Q: The target is the probable U6 snRNA-associated Sm-like protein of Encephalitozoon cuniculi: MLDPFCFLKMYLKERVEVKTKSGEAYTGTLEGFDEHINLMLTCSSVEGSEDKVLFLRGENILFVGPRLLL

The starting nanobody, numbered sequentially: EVQLVESGGGVVQPGGSLRLSCAASGFTISTADVYWYRQAAGIERELIASISTGGSISYVDSVKGRFTISRDNSENTMYLQMNSLRAEDTGLYYCTAVYPVPISGSRRMYFGYWGQGTLVTVSS

The predicted pose of the binder on its target:
Amino acid sequence: MLDPFCFLKMYLKERVEVKTKSGEAYTGTLEGFDEHINLMLTCSSVEGSEDKVLFLRGENILFVGPRLLL
Amino acid sequence: EVQLVESGGGVVQPGGSLRLSCAASGFTISTADVYWYRQAAGIERELIASISTGGSISYVDSVKGRFTISRDNSENTMYLQMNSLRAEDTGLYYCTAVYPVPISGSRRMYFGYWGQGTLVTVSS
Repeated sequence: MLDPFCFLKMYLKERVEVKTKSGEAYTGTLEGFDEHINLMLTCSSVEGSEDKVLFLRGENILFVGPRLLL
Repeated sequence: EVQLVESGGGVVQPGGSLRLSCAASGFTISTADVYWYRQAAGIERELIASISTGGSISYVDSVKGRFTISRDNSENTMYLQMNSLRAEDTGLYYCTAVYPVPISGSRRMYFGYWGQGTLVTVSS
């Protein structure tokens, strides 16, 4: 059986997409996670600004996967 | 560790055929929803075909009737048979998988993974 931490370890420092149960979508670099699958992302969604840090609570997360960039 | 490895790409003339393979390791391919994407230079990636764990298959209109997705569980591999290839089919083809992981009770969380791609060039 695959566990969620096998995937999260592979995603570390990679760009990911996170979708919530409410339908919100976030894109950013996965910087860290904890045992409750709370995630820390950084993203540069604002032009000319520094990276923003997003903390996403595991209880709200439906999907985590790599974002395909080409 | 989970891995998807694409193969079968190459150079082919218009009207020709190729069969792409997506070999899975570290998980059983029948336990995931599996997708083929393609990307041409300067264009956003395009979802072109999918097969669900329940066997439901979907295609984008531009490939219907020409491409066939399939899954061989004994080989732990997904395939994309591409017939009647056209110049506009040129691009990097990669497979992805989305895994449902039970968290507690009936709740599930979904995790995705992708391969590195295999190049298809359709040219005379």

A: All structures and outcomes here are predictions, with no binding measurements behind them.

Q: If we introduce Val98→Asp, Met109→Ile and Tyr110→Phe, should the binder improve?

A: No, expect no meaningful change, so the start remains the working design. These CDR3 positions keep most contacts: 98 with target Phe63, and 109 with target Ile37 and Ile61. Phe110 stops packing against target Leu62 but retains backbone hydrogen bonds to it and Val64, which need no tyrosine hydroxyl.

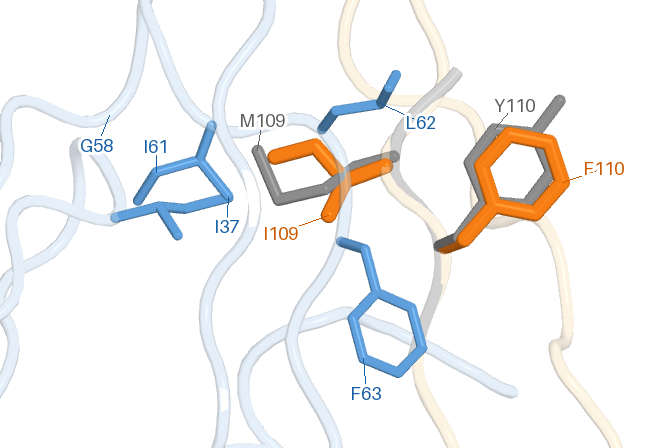
Tyr110→Phe and Met109→Ile, old side chains gray and new orange, with target Ile37, Ile61, Leu62 and Phe63 in blue. These views use one predicted model apiece and draw its polar contacts as dashes; some don't hold up in repeat predictions, and the text doesn't count them.

Q: Do Val101→Tyr, Arg107→Tyr and Tyr110→Phe reduce affinity?

A: Yes, predicted affinity drops sharply, and the edits are discarded. No reliable binding arrangement emerges. Binder Arg107 originally hydrogen-bonds to the backbone of target Gly58, Glu59 and Ile61, a network tyrosine could hardly reproduce, though added bulk at 101 may also matter.

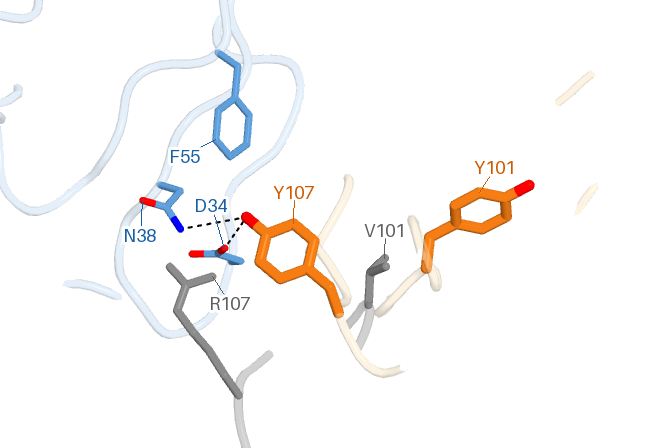
Arg107→Tyr and Val101→Tyr, with the old binder overlaid on the new pose, near target Asp34, Asn38 and Phe55.

Q: How would you rate Gly26→Val with Tyr113→Phe?

A: Beneficial, the prediction says, and both enter the working design. In CDR1, Val26 rests against target Leu2, which glycine only grazes. Binder position 113 trades target Met10 for the rings of Phe7 and Tyr11. Both edits plausibly suit this hydrophobic patch, although binder Val2 loses its contacts there.

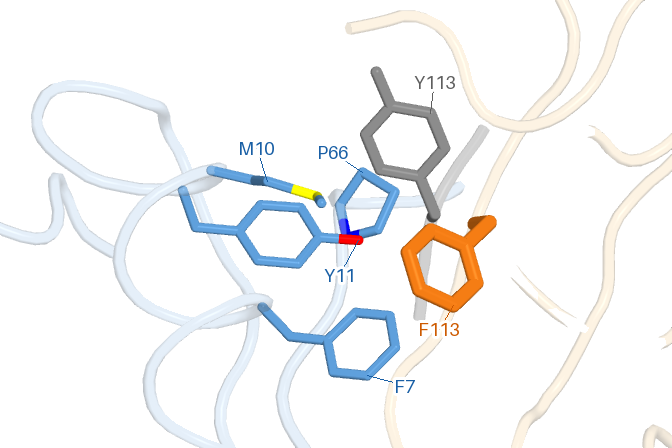
Tyr113→Phe beside target Phe7, Met10, Tyr11 and Pro66.

Q: Should we expect improvement from Val101→Arg, Met109→Leu and Phe113→Met?

A: No, expect a decline, so none stays. Arg101 gains a hydrogen bond to the backbone of target Leu2 but leaves Pro4, and Leu109 swaps target Ile37 for Leu62. Flexible Met113 only brushes target Phe7 and Tyr11. The lost packing may outweigh the new bond.

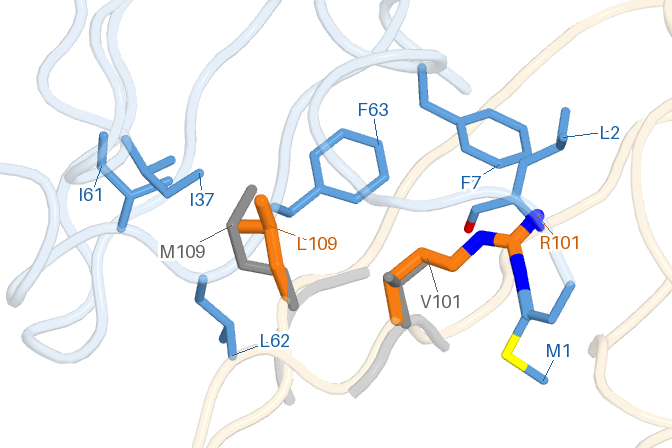
Val101→Arg and Met109→Leu with target Met1, Leu2, Phe7, Ile37, Ile61 and Leu62.

Q: Do Thr31→Ile, Ile103→Val and Tyr110→Glu weaken binding?

A: No, predicted affinity seems steady, and the working design stands. Glu110 gives up packing against target Leu62 and Phe63 but keeps its backbone bonds, suggesting the ring is dispensable. The smaller Val103 holds target Ile37 and loses Pro4, while Ile31 scarcely reaches target Met1.

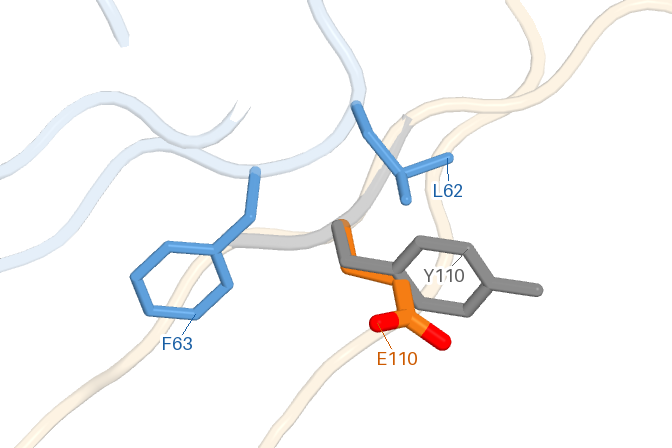
Tyr110→Glu beside target Leu62 and Phe63.

Q: Rate Thr31→Ile and Ile103→Val combined with Val98→Ile.

A: Most likely beneficial, as modelled, and all three carry forward. Ile98, one carbon larger, keeps target Phe63 and also reaches Leu68. Val103 again holds target Ile37, and Ile31 has no stable contact. Better filling at 98 is a reasonable explanation, though this trial also differs from the previous one at 110.

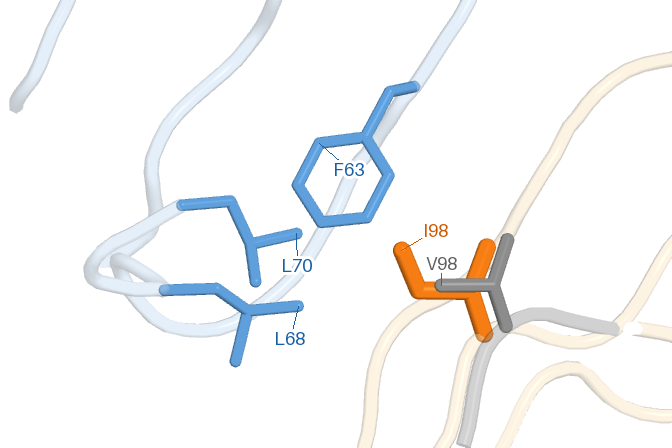
Val98→Ile with target Phe63, Leu68 and Leu70.

Q: Would Tyr35→Ile, Pro102→Phe and Tyr110→Phe improve the binder?

A: No, a decline is expected, and they are dropped. Ile35 loses tyrosine's contact with target Leu70, Phe102 picks up target Met1, and Phe110 preserves the existing contacts. Removing proline may also loosen CDR3, where binder Arg107 loses its hydrogen bond to target Ile61.

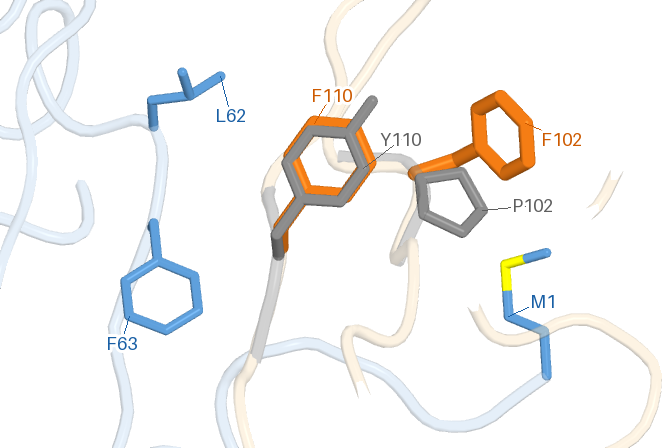
Tyr110→Phe and Pro102→Phe with target Met1, Leu62 and Phe63.

Q: Do Tyr110→Gly, Phe111→Trp and Phe113→Met lower affinity?

A: Yes, computed affinity falls steeply, so the working design is unchanged. The variant cannot be placed with confidence. Binder Phe111 normally nestles among target Pro4, Phe7, Leu8 and Val64, where tryptophan may be too large. Glycine could also slacken the binder strand at 110, and Met113 removes a ring from beside target Phe7.

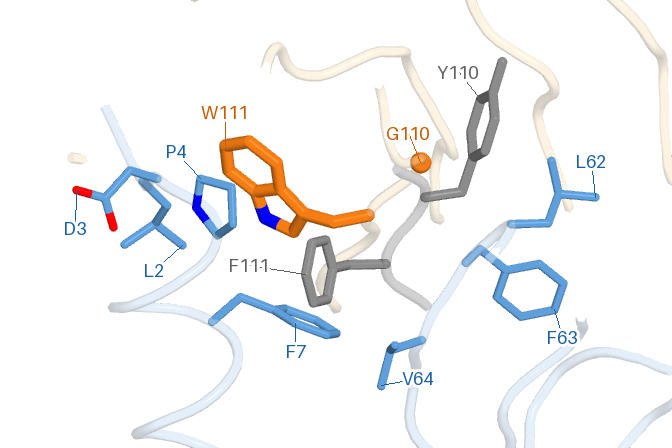
Phe111→Trp and Tyr110→Gly with target Pro4, Phe7, Leu62, Phe63 and Val64.

Q: How do Ile98→Met and Val101→Trp rate?

A: Very harmful, by prediction, and neither is kept. Met98 loses target Leu68, while Trp101 shifts from target Phe7 to Leu2. Binder Val103 and Phe111 also lose target Ile37 and Val64, respectively, suggesting that the new shapes disturb the seating of the loop.

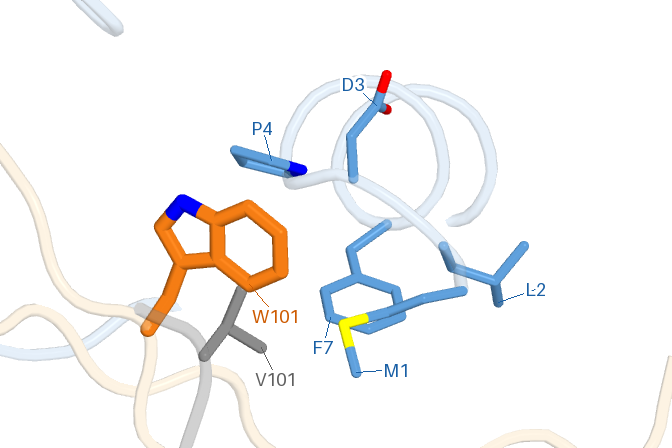
Val101→Trp among target Met1, Leu2, Asp3, Pro4 and Phe7.

Q: If we introduce Val34→Leu, Gly105→Pro and Tyr110→Glu, should binding improve?

A: Yes, a slight improvement is expected, and all join the working design. Glu110 again sheds packing and keeps its backbone bonds. Neither 34 nor 105 steadily touches the target, before or after, but binder Tyr37 gains a hydrogen bond to the backbone of target Leu68. Proline might help indirectly by stiffening CDR3.

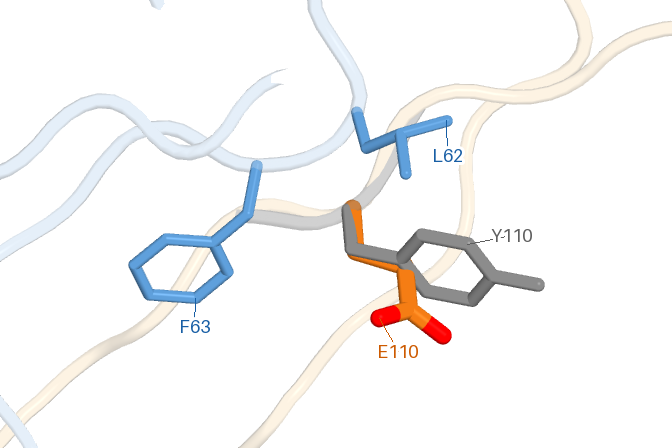
Tyr110→Glu next to target Leu62 and Phe63.

Q: Is affinity reduced by Arg107→Trp, Met109→Val and Phe111→Tyr?

A: Yes, the predicted loss is large, and they are set aside. With no dependable complex, the reasons are tentative. Tryptophan probably forfeits arginine's bonds to target Gly58 and Ile61, Val109 may fall short of target Ile37, and Tyr111 would bring a hydroxyl into a nonpolar pocket.

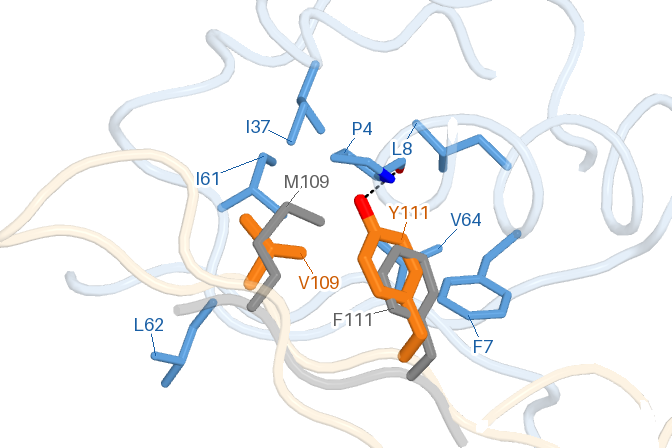
Phe111→Tyr and Met109→Val with target Pro4, Phe7, Leu8, Ile37, Ile61 and Val64.

Q: Rate the reversions Val26→Gly, Glu110→Tyr and Phe113→Tyr.

A: Harmful, according to the prediction, so the working design holds. Gly26 loses valine's contact, now with target Met10, and Tyr113 comes away from target Phe7 and Tyr11. Tyr110 regains packing with target Leu62 and Phe63, apparently without making up for those losses on the helix.

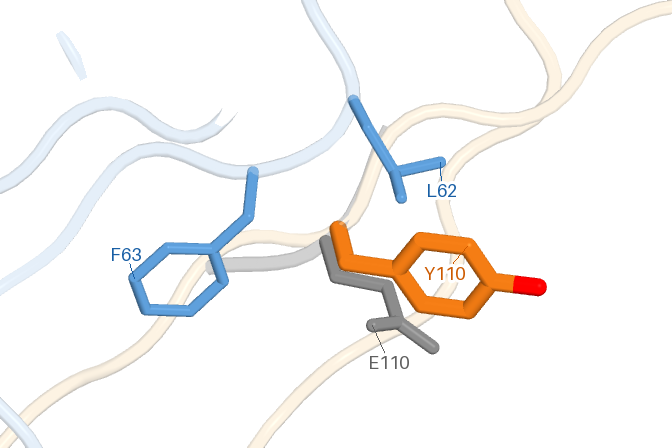
Glu110→Tyr beside target Leu62 and Phe63.

Q: Should Asp33→Ser, Thr53→Asn and Arg108→Ser make a better binder?

A: Yes, expect a small gain, and all three are adopted. None of these positions, one in each CDR, has a lasting target contact before or after. Binder Glu110 newly leans on target Phe63, but the contacts do not clearly explain the result.

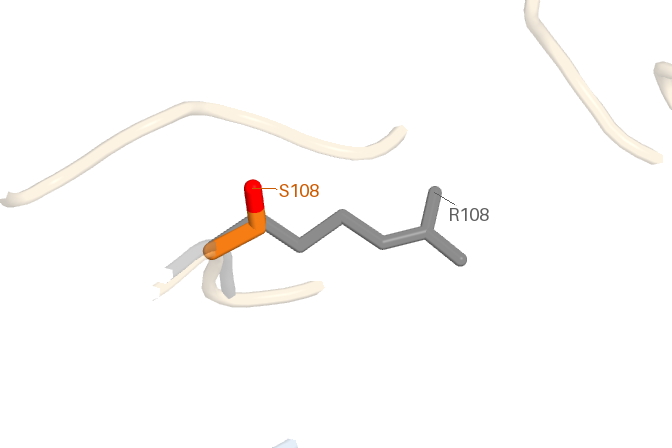
Arg108→Ser, with no target residue near enough to draw.

Q: Do Val103→His, Met109→Ile and Phe111→Leu cost affinity?

A: Yes, modelled affinity falls a long way, and none is retained. Leu111 keeps target Phe7 and gains Leu2 but loses Pro4, Leu8 and Val64, probably leaving the pocket underfilled. Ile109 loses target Ile37. His103 trades target Pro4 for packing against His36 and a hydrogen bond to its backbone.

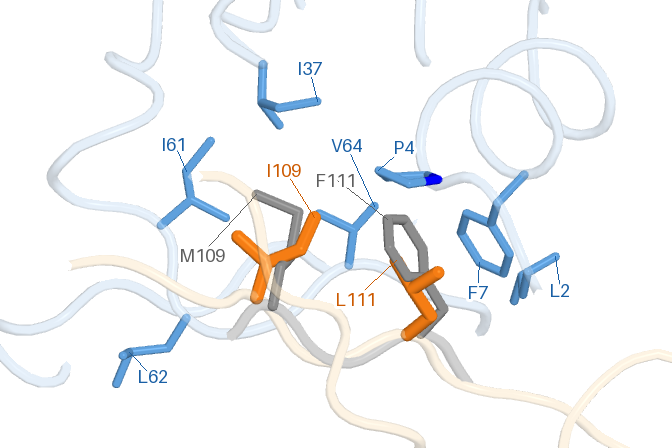
Phe111→Leu and Met109→Ile with target Leu2, Pro4, Phe7, Ile37, Ile61 and Val64.

Q: What is your rating of Arg107→Gly, Glu110→Asp and Phe113→Tyr?

A: They are predicted to be very harmful and are left out. Gly107 loses arginine's bonds to target Gly58 and Ile61 and its packing with Glu59. Removing the positive charge near target Lys21 apparently cannot compensate. Asp110 keeps glutamate's contacts, while Tyr113 loses target Tyr11 and may share the blame.

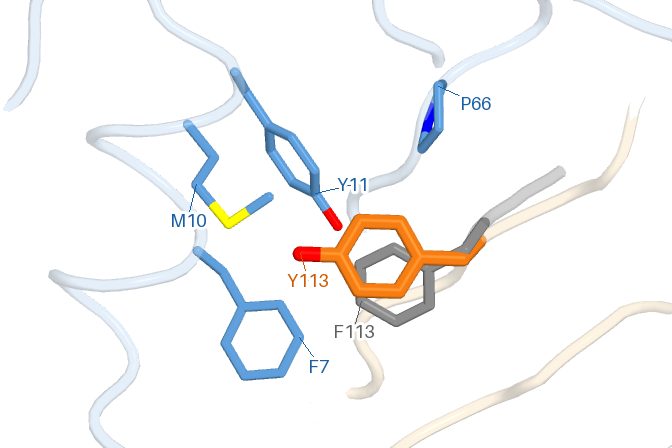
Phe113→Tyr with target Phe7, Met10, Tyr11 and Pro66.

Q: Can we expect improvement from Ile98→Val, Phe111→Tyr and Gly112→Ile?

A: No, expect a severe decline, so the working design stays. No trustworthy fit emerges. The backbone of binder Gly112 normally hydrogen-bonds to target Tyr11 and Val64, a close approach that isoleucine could obstruct. Tyr111 again adds a hydroxyl, and Val98 may no longer reach target Leu68.

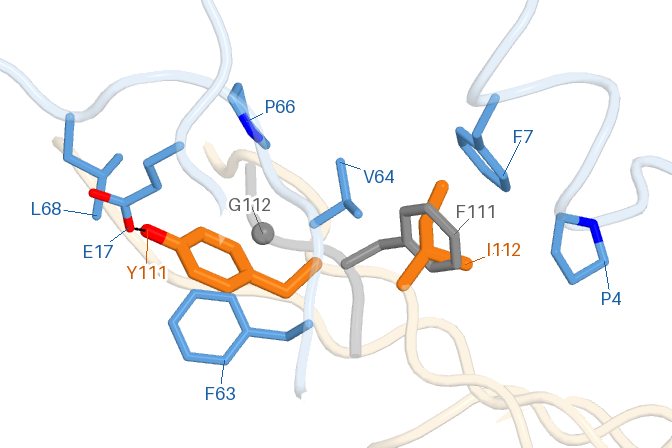
Phe111→Tyr and Gly112→Ile with target Pro4, Phe7, Phe63, Val64, Pro66 and Leu68.

Q: Do Tyr99→Phe, Val103→Ile and Glu110→Tyr reduce affinity?

A: Yes, predicted affinity decreases, and they are not adopted. The local contacts do not explain it: Phe99 adds target Leu2, Tyr110 adds packing with target Leu62, and Ile103 keeps the same partners. Elsewhere, binder Val101 loses target Asp3.

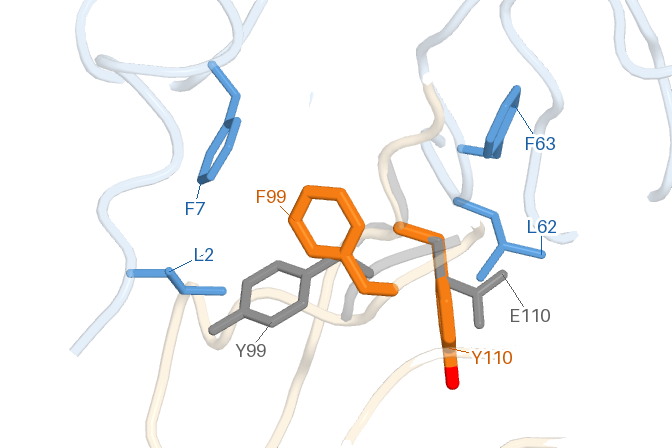
Glu110→Tyr and Tyr99→Phe with target Leu2, Phe7, Leu62 and Phe63.

Q: Which design is best overall?

A: The working design, which is predicted to bind far better than the start, with a confidently modelled interface. It carries Gly26→Val, Thr31→Ile, Asp33→Ser, Val34→Leu, Thr53→Asn, Val98→Ile, Ile103→Val, Gly105→Pro, Arg108→Ser, Tyr110→Glu and Tyr113→Phe.

Its sequence: EVQLVESGGGVVQPGGSLRLSCAASVFTISIASLYWYRQAAGIERELIASISNGGSISYVDSVKGRFTISRDNSENTMYLQMNSLRAEDTGLYYCTAIYPVPVSPSRSMEFGFWGQGTLVTVSS

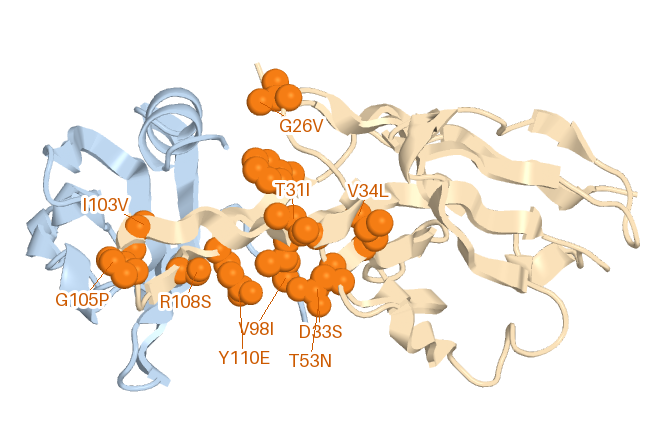
The final complex, target pale blue and binder pale orange, with side chains that differ from the start as orange spheres.

Q: What does this target want from a binder?

A: The predictions favor a CDR3 that pairs its backbone with the target strand at Leu62 and Val64, through binder positions 110 and 112. Position 110 tolerates either a ring or glutamate, while 112 is probably best left as glycine. They also favor binder Phe111 in the pocket of target Pro4, Phe7, Leu8 and Val64, binder Phe113 against target Phe7 and Tyr11, and binder Arg107 donating hydrogen bonds to the target backbone at Gly58 and Ile61.

Around that core, they favor modest hydrophobic side chains: Ile98 spanning target Phe63 and Leu68, Met109 on target Ile37 and Ile61, and valines at 26, 101 and 103. They argue against bulky residues at 101 and against replacing Arg107, Phe111 or Phe113, although every trial combines edits, so each single-position preference remains an inference.